The binder covers a stretch of loops and short helices on a DUF1493 domain-containing protein from Enterobacterales, a surface that mixes aromatic and aliphatic side chains with acidic ones.

Target sequence: MMSTEDGVRALIKKHFWEMADEDSLSTGQYCVLPEDALAFFEEYFAVFNLNYSSFDFRKYFPQEGIFFLPNAMLPDYLKSDKHQPSPLTVQMLIASAKAGCWIDD

The binder is an 80-residue minibinder that meets this surface with its first two helices.

Starting sequence: SKKEEHRRRKIIREMRLSVEALKDIREELRENGGKLKELLLSWAYMGLDEIKSLMKEYNIEDEEILKEAERILEEIKALA

Backbone model:
């Protein structure tokens, strides 16, 4: 029987590549694309039956805005969220899966 | 590698978002006419320059994106 931790690592490898506990989906040279992250989280929350009511996707994958235009001139789907991505580590994914709910504190 | 292809996709995504911003400038010119024409045109040139800079920095050749960005810039120039 596969442990929860092994299941999370397998799902990460299925969508992306093998990652260490300290690796982050949202930050670093190899951070993943938001649309790929959405697909991953859709399966992740379903497979592990997690309560994701506290999950704020844009905390980790904020809209970046357009550097040559002010936000006031952009439609909402292009506006910057005006914060840096918070790291979303493999360790957090494992901990949340074990807890049955999203934990990011 | 899978990691390097993923990184390349990120840069292409940034260039495509810049194209969407050029479309936004074009629509602004169509709706409001002339009060910000010089500023909007200046920003449009910055957007095309960013796309070209990303292509050069990351050694990416994507004729579709560049042709689309240049086409939109020509429409912007005609409106301004």
């Amino acid at each position: 029987m596969m442990s929860t931790e092994d299941g999370v690592r397998a799902l990460i490898k299925k969508h992306f590549w093998e990652m260490a506990d300290e690796d982050s989906l949202s930050t670093g040279q190899y951070c993943v694309l938001p649309e790929d992250a959405l697909a991953f989280f859709e399966e992740y929350f379903a497979v592990f039956n997690l309560n994701y009511s506290s999950f704020d996707f844009r905390k980790y994958f904020p809209q970046e805005g357009i550097f040559f235009l002010p936000n006031a001139m952009l439609p909402d789907y292009l506006k910057s969220d005006k914060h840096q991505p918070s790291p979303l580590t493999v360790q957090m994914l494992i901990a949340s899966a074990k807890a049955g709910c999203w934990i990011d504190d | 590698s899978k990691k390097e292809e993923h990184r390349r996709r990120k840069i292409i995504r940034e260039m495509r978002l810049s194209v969407e911003a050029l479309k936004d400038i074009r629509e602004e010119l169509r709706e409001n006419g002339g009060k910000l024409k010089e500023l909007l045109l200046s920003w449009a040139y910055m957007g095309l320059d960013e796309i070209k800079s990303l292509m050069k920095e990351y050694n990416i050749e994507d004729e579709e994106i560049l042709k689309e960005a240049e086409r939109i810039l020509e429409e912007i120039k005609a409106l301004a």

All structures and binding changes here come from computational predictions, not from measurements. Each mutant is made from, and compared with, the current lead, which at first is the starting design.

## Mutant 1: position 7

Suppose arginine 7 to threonine is introduced into the binder's first helix. What happens to binding?

Probably little change at all. Arg7 only grazes the target's Gln29, and threonine finds no lasting partner, so there seems little to lose or gain. The starting design remains the current lead.

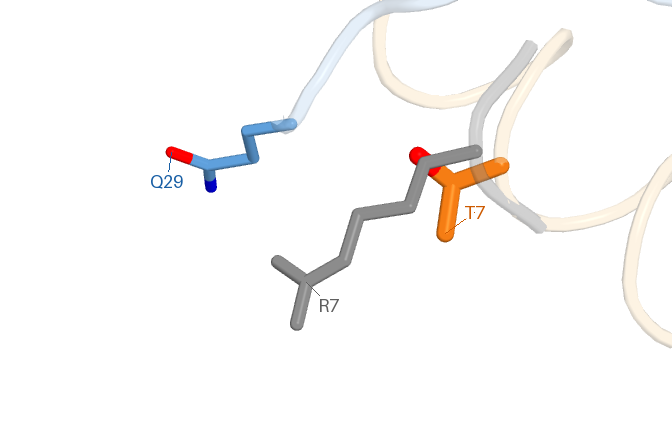
Arginine 7 to threonine beside target Gln29, with the old side chain gray, the new one orange and target residues blue. Dashes in these pictures mark polar contacts in a single prediction; the text follows the consensus of the predictions, so the two can differ.

## Mutant 2: position 3

Does lysine 3 to proline favour binding or disfavour it?

It is predicted to favour it, and this mutant becomes the current lead. Both residues rest against the target's Trp17 and Tyr30, and binder Arg13 gains packing against target Glu35. Proline's compact ring may suit aromatic faces, and a helix often tolerates it near its start.

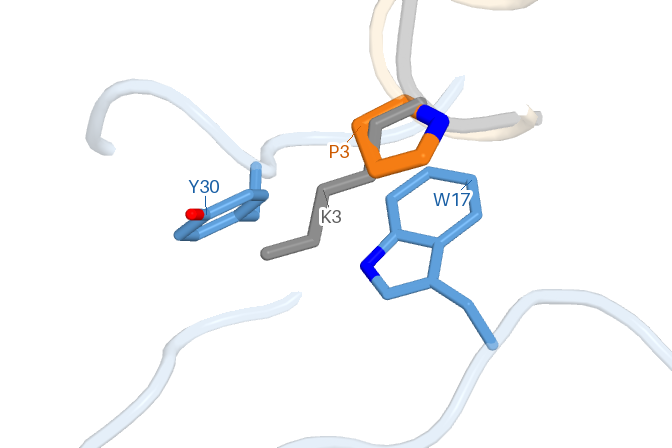
Lysine 3 to proline, with target Trp17 and Tyr30.

## Mutant 3: positions 43 and 50

Is tryptophan 43 to leucine, together with glutamate 50 to methionine, neutral for binding?

No, it is predicted to be highly detrimental, and neither is kept. In the current lead's second helix, Trp43 covers target Leu69, Pro70 and Met73, while Glu50 meets target Phe67. The mutant cannot be placed reliably on the target. Losing the broad ring may matter, but either replacement could be responsible.

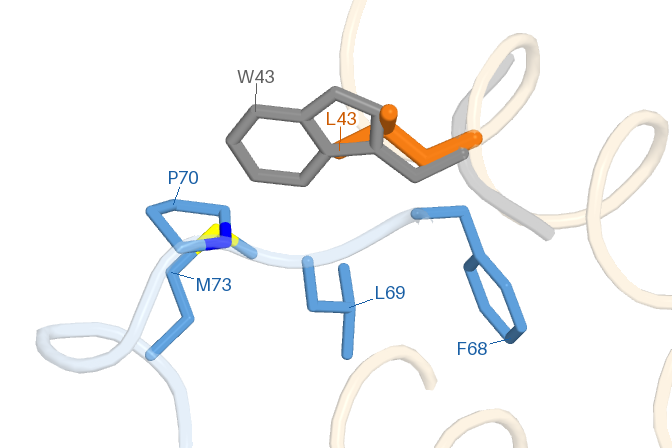
Tryptophan 43 to leucine, with target Phe68, Leu69, Pro70 and Met73.

## Mutant 4: position 13

Would ordering arginine 13 to glutamate give you a better binder?

No, the prediction is a far worse one, so arginine stays. From the first helix, Arg13 lies against target Pro34 and Glu35, forming a salt bridge with the latter. Glutamate would plausibly be repelled there, though the mutant yields no dependable bound structure to inspect.

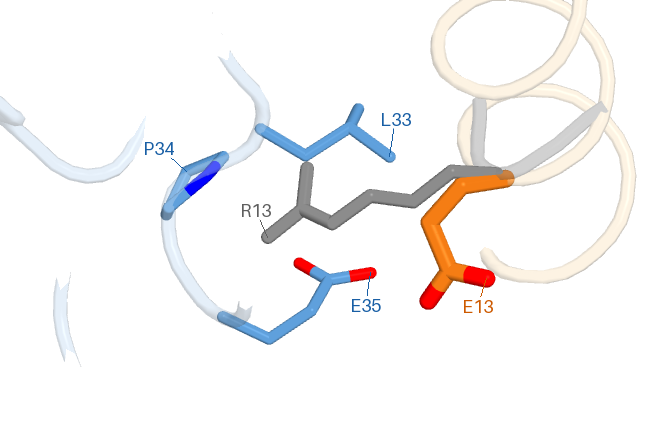
Arginine 13 to glutamate, with target Leu33, Pro34 and Glu35.

## Mutant 5: position 2

Lysine 2 to valine: good idea or bad idea for binding?

Neither, really: predicted binding holds steady, and the current lead stands. At the binder's tip, Lys2 touches target Phe16 and Trp17 and hydrogen-bonds to the Phe16 backbone. Valine keeps none of these contacts, which suggests they contribute little.

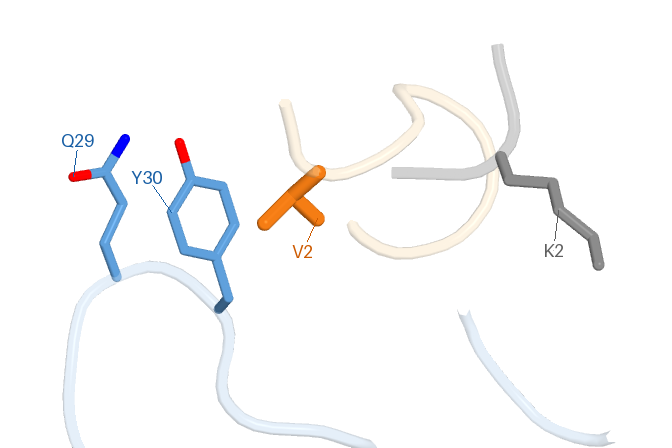
Lysine 2 to valine, with target Gln29 and Tyr30 and the old binder overlaid on the new pose.

## Mutant 6: position 24

Suppose aspartate 24 to valine is introduced into the first helix. How does binding respond?

It likely improves a great deal, making this the current lead. Asp24 only skims target Leu69, Met73, Leu74 and Pro75, whereas valine settles against Met73 and Pro75. A nonpolar side chain probably suits this greasy patch better than a charge that prefers water. The gain comes despite binder Arg13 and Ser18 losing their packing against target Glu35 and Phe68, respectively.

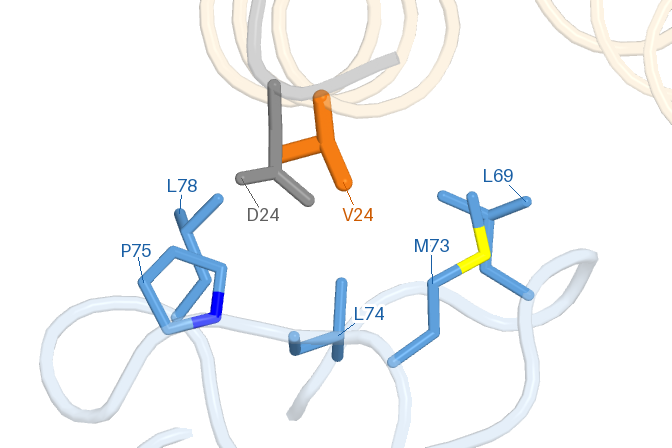
Aspartate 24 to valine, with target Leu69, Met73, Leu74, Pro75 and Leu78.

## Mutant 7: position 43

Does tryptophan 43 to tyrosine favour binding or disfavour it?

Neither, the prediction suggests, so tryptophan stays. Tyrosine keeps contact with target Leu69 and Pro70 and trades Met73 for Phe68. Another aromatic ring can apparently cover this hydrophobic loop about as well.

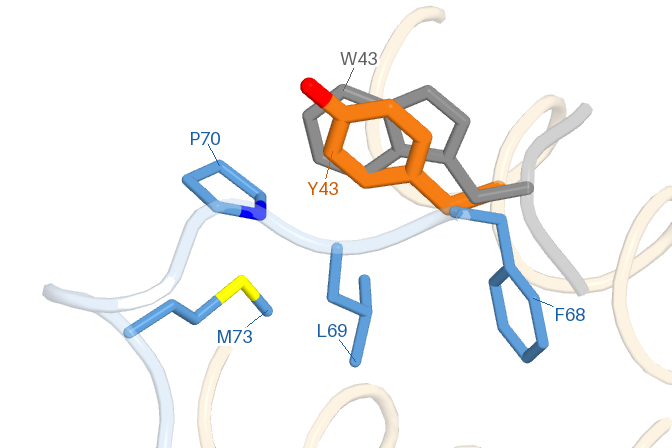
Tryptophan 43 to tyrosine, with target Phe68, Leu69, Pro70 and Met73.

## Mutant 8: positions 3 and 43

Is proline 3 to valine, paired with tryptophan 43 to valine, a neutral change?

No, it is predicted to harm binding, and both are dropped. Val3 preserves the contacts with target Trp17 and Tyr30. Val43 reaches target Phe68 and Leu69 but loses Pro70 and Met73, and binder Met46 leaves Phe68. Thinner coverage of that loop is a plausible cause, although neither replacement is tested alone.

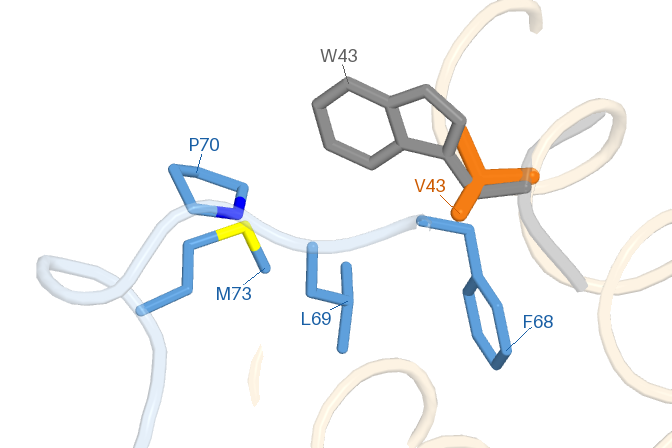
Tryptophan 43 to valine, with target Phe68, Leu69, Pro70 and Met73.

## Mutant 9: positions 7 and 21

Would ordering arginine 7 to leucine with alanine 21 to glycine give you a better binder?

Yes, a better one is predicted, and both first-helix replacements enter the current lead. Leu7 leans on target Tyr30, where arginine merely brushed Gln29. Ala21 sat against target Ile66 and Phe68, which glycine hardly reaches, but binder Val24 now meets target Leu69 and binder Ile25 meets target Phe68. New nonpolar contact, a closer helix fit or both could explain the gain.

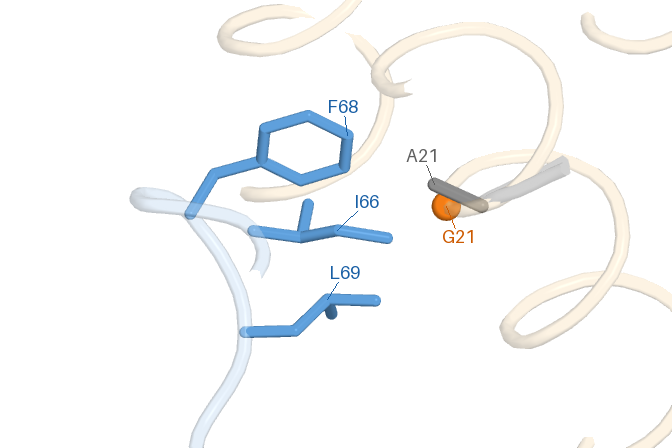
Alanine 21 to glycine, with target Ile66, Phe68 and Leu69.

## Mutant 10: positions 14 and 28

Glutamate 14 to methionine plus glutamate 28 to threonine, both in the first helix: good idea or bad?

Neither, as computed binding stays level, and the pair is set aside. Met14 removes a negative charge near target Glu64 but makes no stable contact. Thr28 rests on target Met73, as glutamate did.

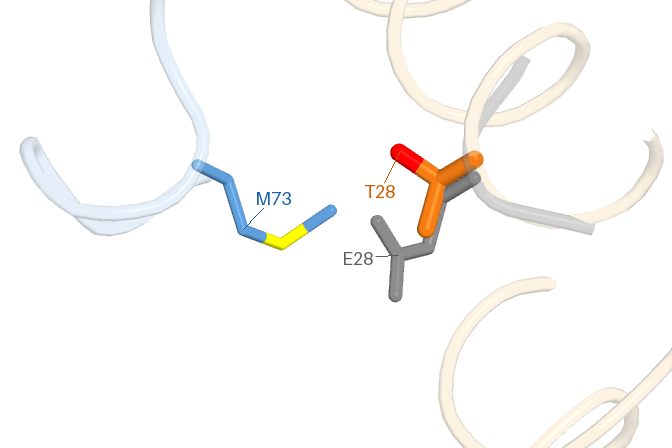
Glutamate 28 to threonine, with target Met73.

## Mutant 11: positions 14 and 22

Suppose the first helix receives glutamate 14 to asparagine and leucine 22 to serine. What happens to binding?

Little change is expected, and the current lead stands. Asn14 removes the like-charge pairing with target Glu64, while the small, polar Ser22 gives up most of leucine's contact with target Phe68. The effects could be minor or could cancel.

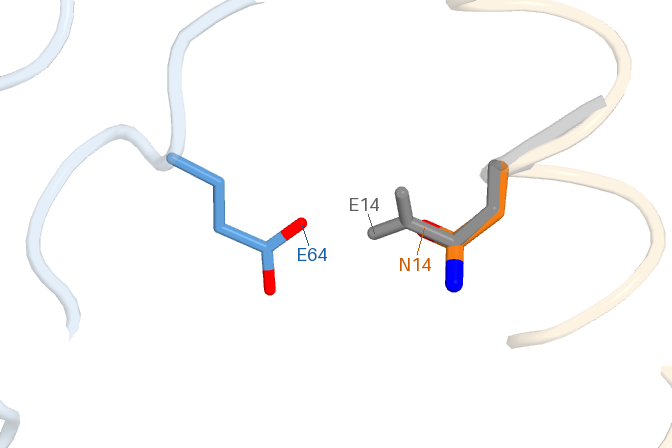
Glutamate 14 to asparagine, with target Glu64.

## Mutant 12: position 10

Does lysine 10 to glutamate favour binding or disfavour it?

It disfavours it in the model, so lysine stays. From the first helix, Lys10 hydrogen-bonds to the target's Gln29 backbone and lies along Cys31 and Leu33. Glutamate retains only Leu33, and the binder's tip loses contacts with target Phe16 and Trp17. A likely reason is that glutamate cannot donate a hydrogen bond to a backbone carbonyl.

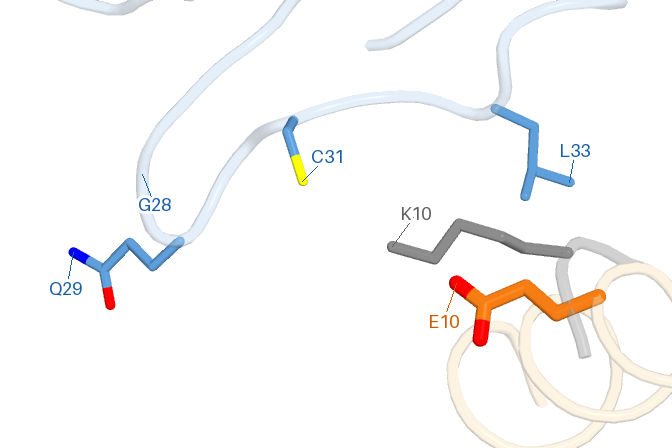
Lysine 10 to glutamate, with target Gly28, Gln29, Cys31 and Leu33.

## Mutant 13: position 6

Is histidine 6 to asparagine neutral as far as binding goes?

No, it is predicted to be beneficial, and it joins the current lead. Early in the first helix, His6 touches target Phe16 and Trp17 and hydrogen-bonds to Asp36. Asparagine keeps Trp17 and bonds instead to the target's Cys31 backbone. Its small amide may fit this loop edge better.

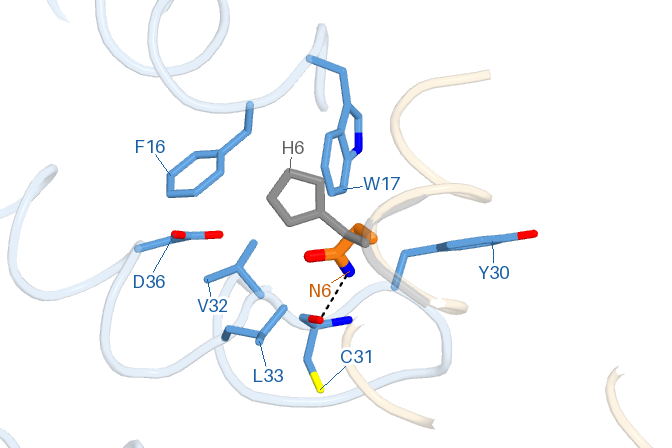
Histidine 6 to asparagine, with target residues including Phe16, Trp17, Cys31 and Asp36.

## Mutant 14: position 4

Would ordering glutamate 4 to proline give you a better binder than you have now?

No, a much worse one is expected, so glutamate stays. Glu4 rests against target Tyr30 and hydrogen-bonds to it; proline does neither. Binder Pro3 also loses target Trp17 and Tyr30, and binder Asn6 loses Trp17, suggesting that a second consecutive proline distorts the start of the helix.

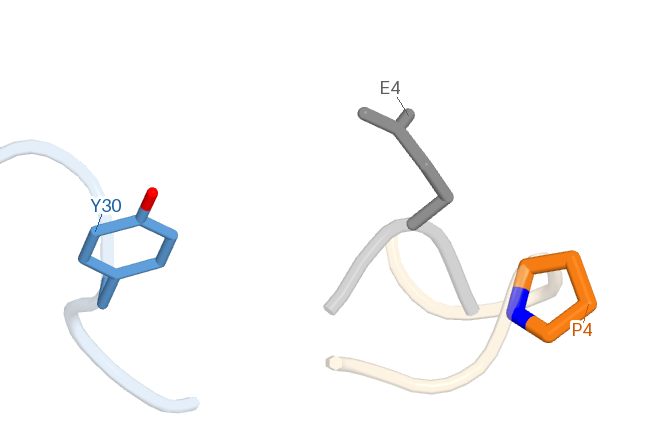
Glutamate 4 to proline, with target Tyr30.

## Mutant 15: positions 3 and 21

Proline 3 to isoleucine with glycine 21 to leucine: good idea or bad idea?

Bad idea; predicted binding drops sharply, and neither is kept. Ile3 still meets target Trp17 and Tyr30, and Leu21 presses on target Ile66, Phe68 and Leu69, so local contacts do not explain the drop. Elsewhere, binder Glu4 loses its hydrogen bond to target Tyr30, and binder Lys10 and Arg13 lose packing against target Cys31 and Pro34. Bulk at position 21 may displace the helix, though removing proline could also contribute.

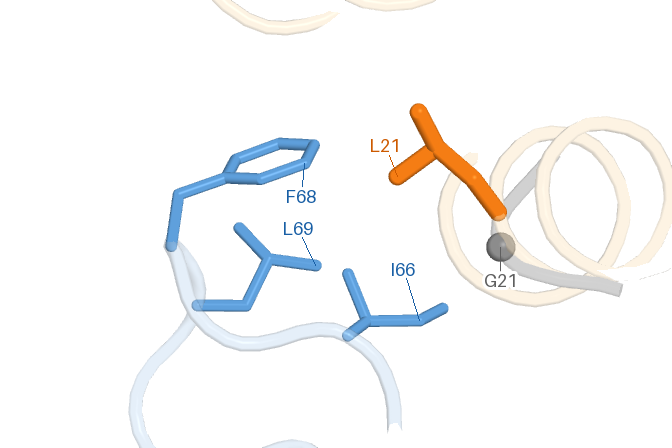
Glycine 21 to leucine, with target Ile66, Phe68 and Leu69.

## Mutant 16: position 14

Suppose glutamate 14 to asparagine is introduced alone. What happens to binding?

Very little, by prediction, and the current lead is unchanged. Asparagine removes the charge near target Glu64 but scarcely contacts it, and binder Leu17 loses its contact there too. With mutants 10 and 11, this suggests that the repulsion costs little.

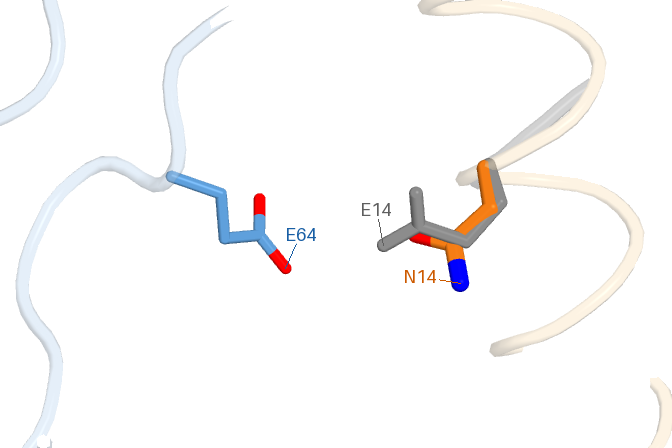
Glutamate 14 to asparagine, beside target Glu64.

## Mutant 17: position 7

Does leucine 7 to isoleucine favour binding or disfavour it?

Neither, it seems from the model, so leucine stays. In the current lead, Leu7 now only brushes target Gln29. Isoleucine reaches target Tyr30, but binder Glu4 loses its hydrogen bond to that residue, perhaps an even trade.

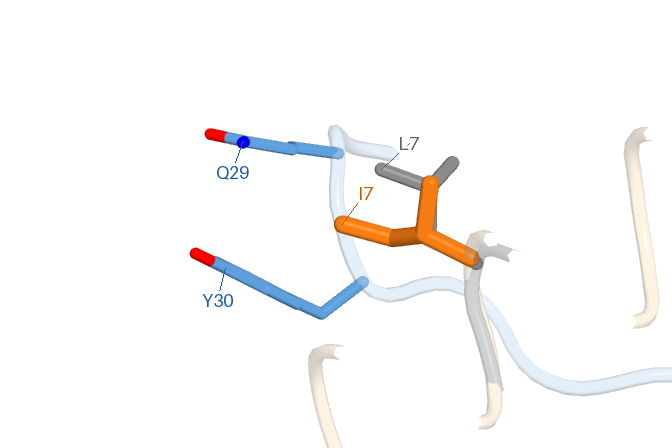
Leucine 7 to isoleucine, with target Gln29 and Tyr30.

## What this target wants

Mutant 13 is the best of the series and is predicted to bind far better than the start. It carries lysine 3 to proline, histidine 6 to asparagine, arginine 7 to leucine, alanine 21 to glycine and aspartate 24 to valine.

Final sequence: SKPEENLRRKIIREMRLSVEGLKVIREELRENGGKLKELLLSWAYMGLDEIKSLMKEYNIEDEEILKEAERILEEIKALA

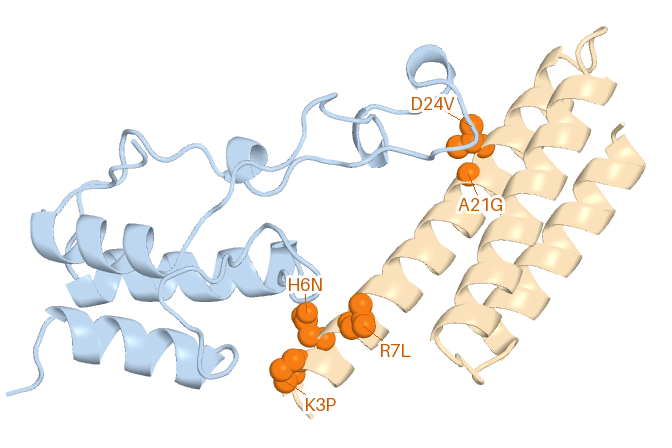
The final complex, with the target pale blue, the binder pale orange and side chains that differ from the start as orange spheres.

Around the target's Trp17 and Tyr30, the predictions favour a binder with proline at position 3, glutamate at 4, and hydrogen-bonding partners for the target backbone in Asn6 and Lys10. Beside the target's acidic Glu35, they favour keeping binder Arg13.

Over the target's hydrophobic stretch from Ile66 to Pro75, they favour a nonpolar side chain such as valine at binder position 24 and an aromatic ring at 43. A very small residue at 21 also appears to suit, though that evidence, like the case against aliphatic residues at 43, comes from paired replacements. Binder positions 2, 7 and 14 seem fairly tolerant. The predictions argue against negative charge at 10, 13 or 24, proline at 4 and, less certainly, bulk at 21.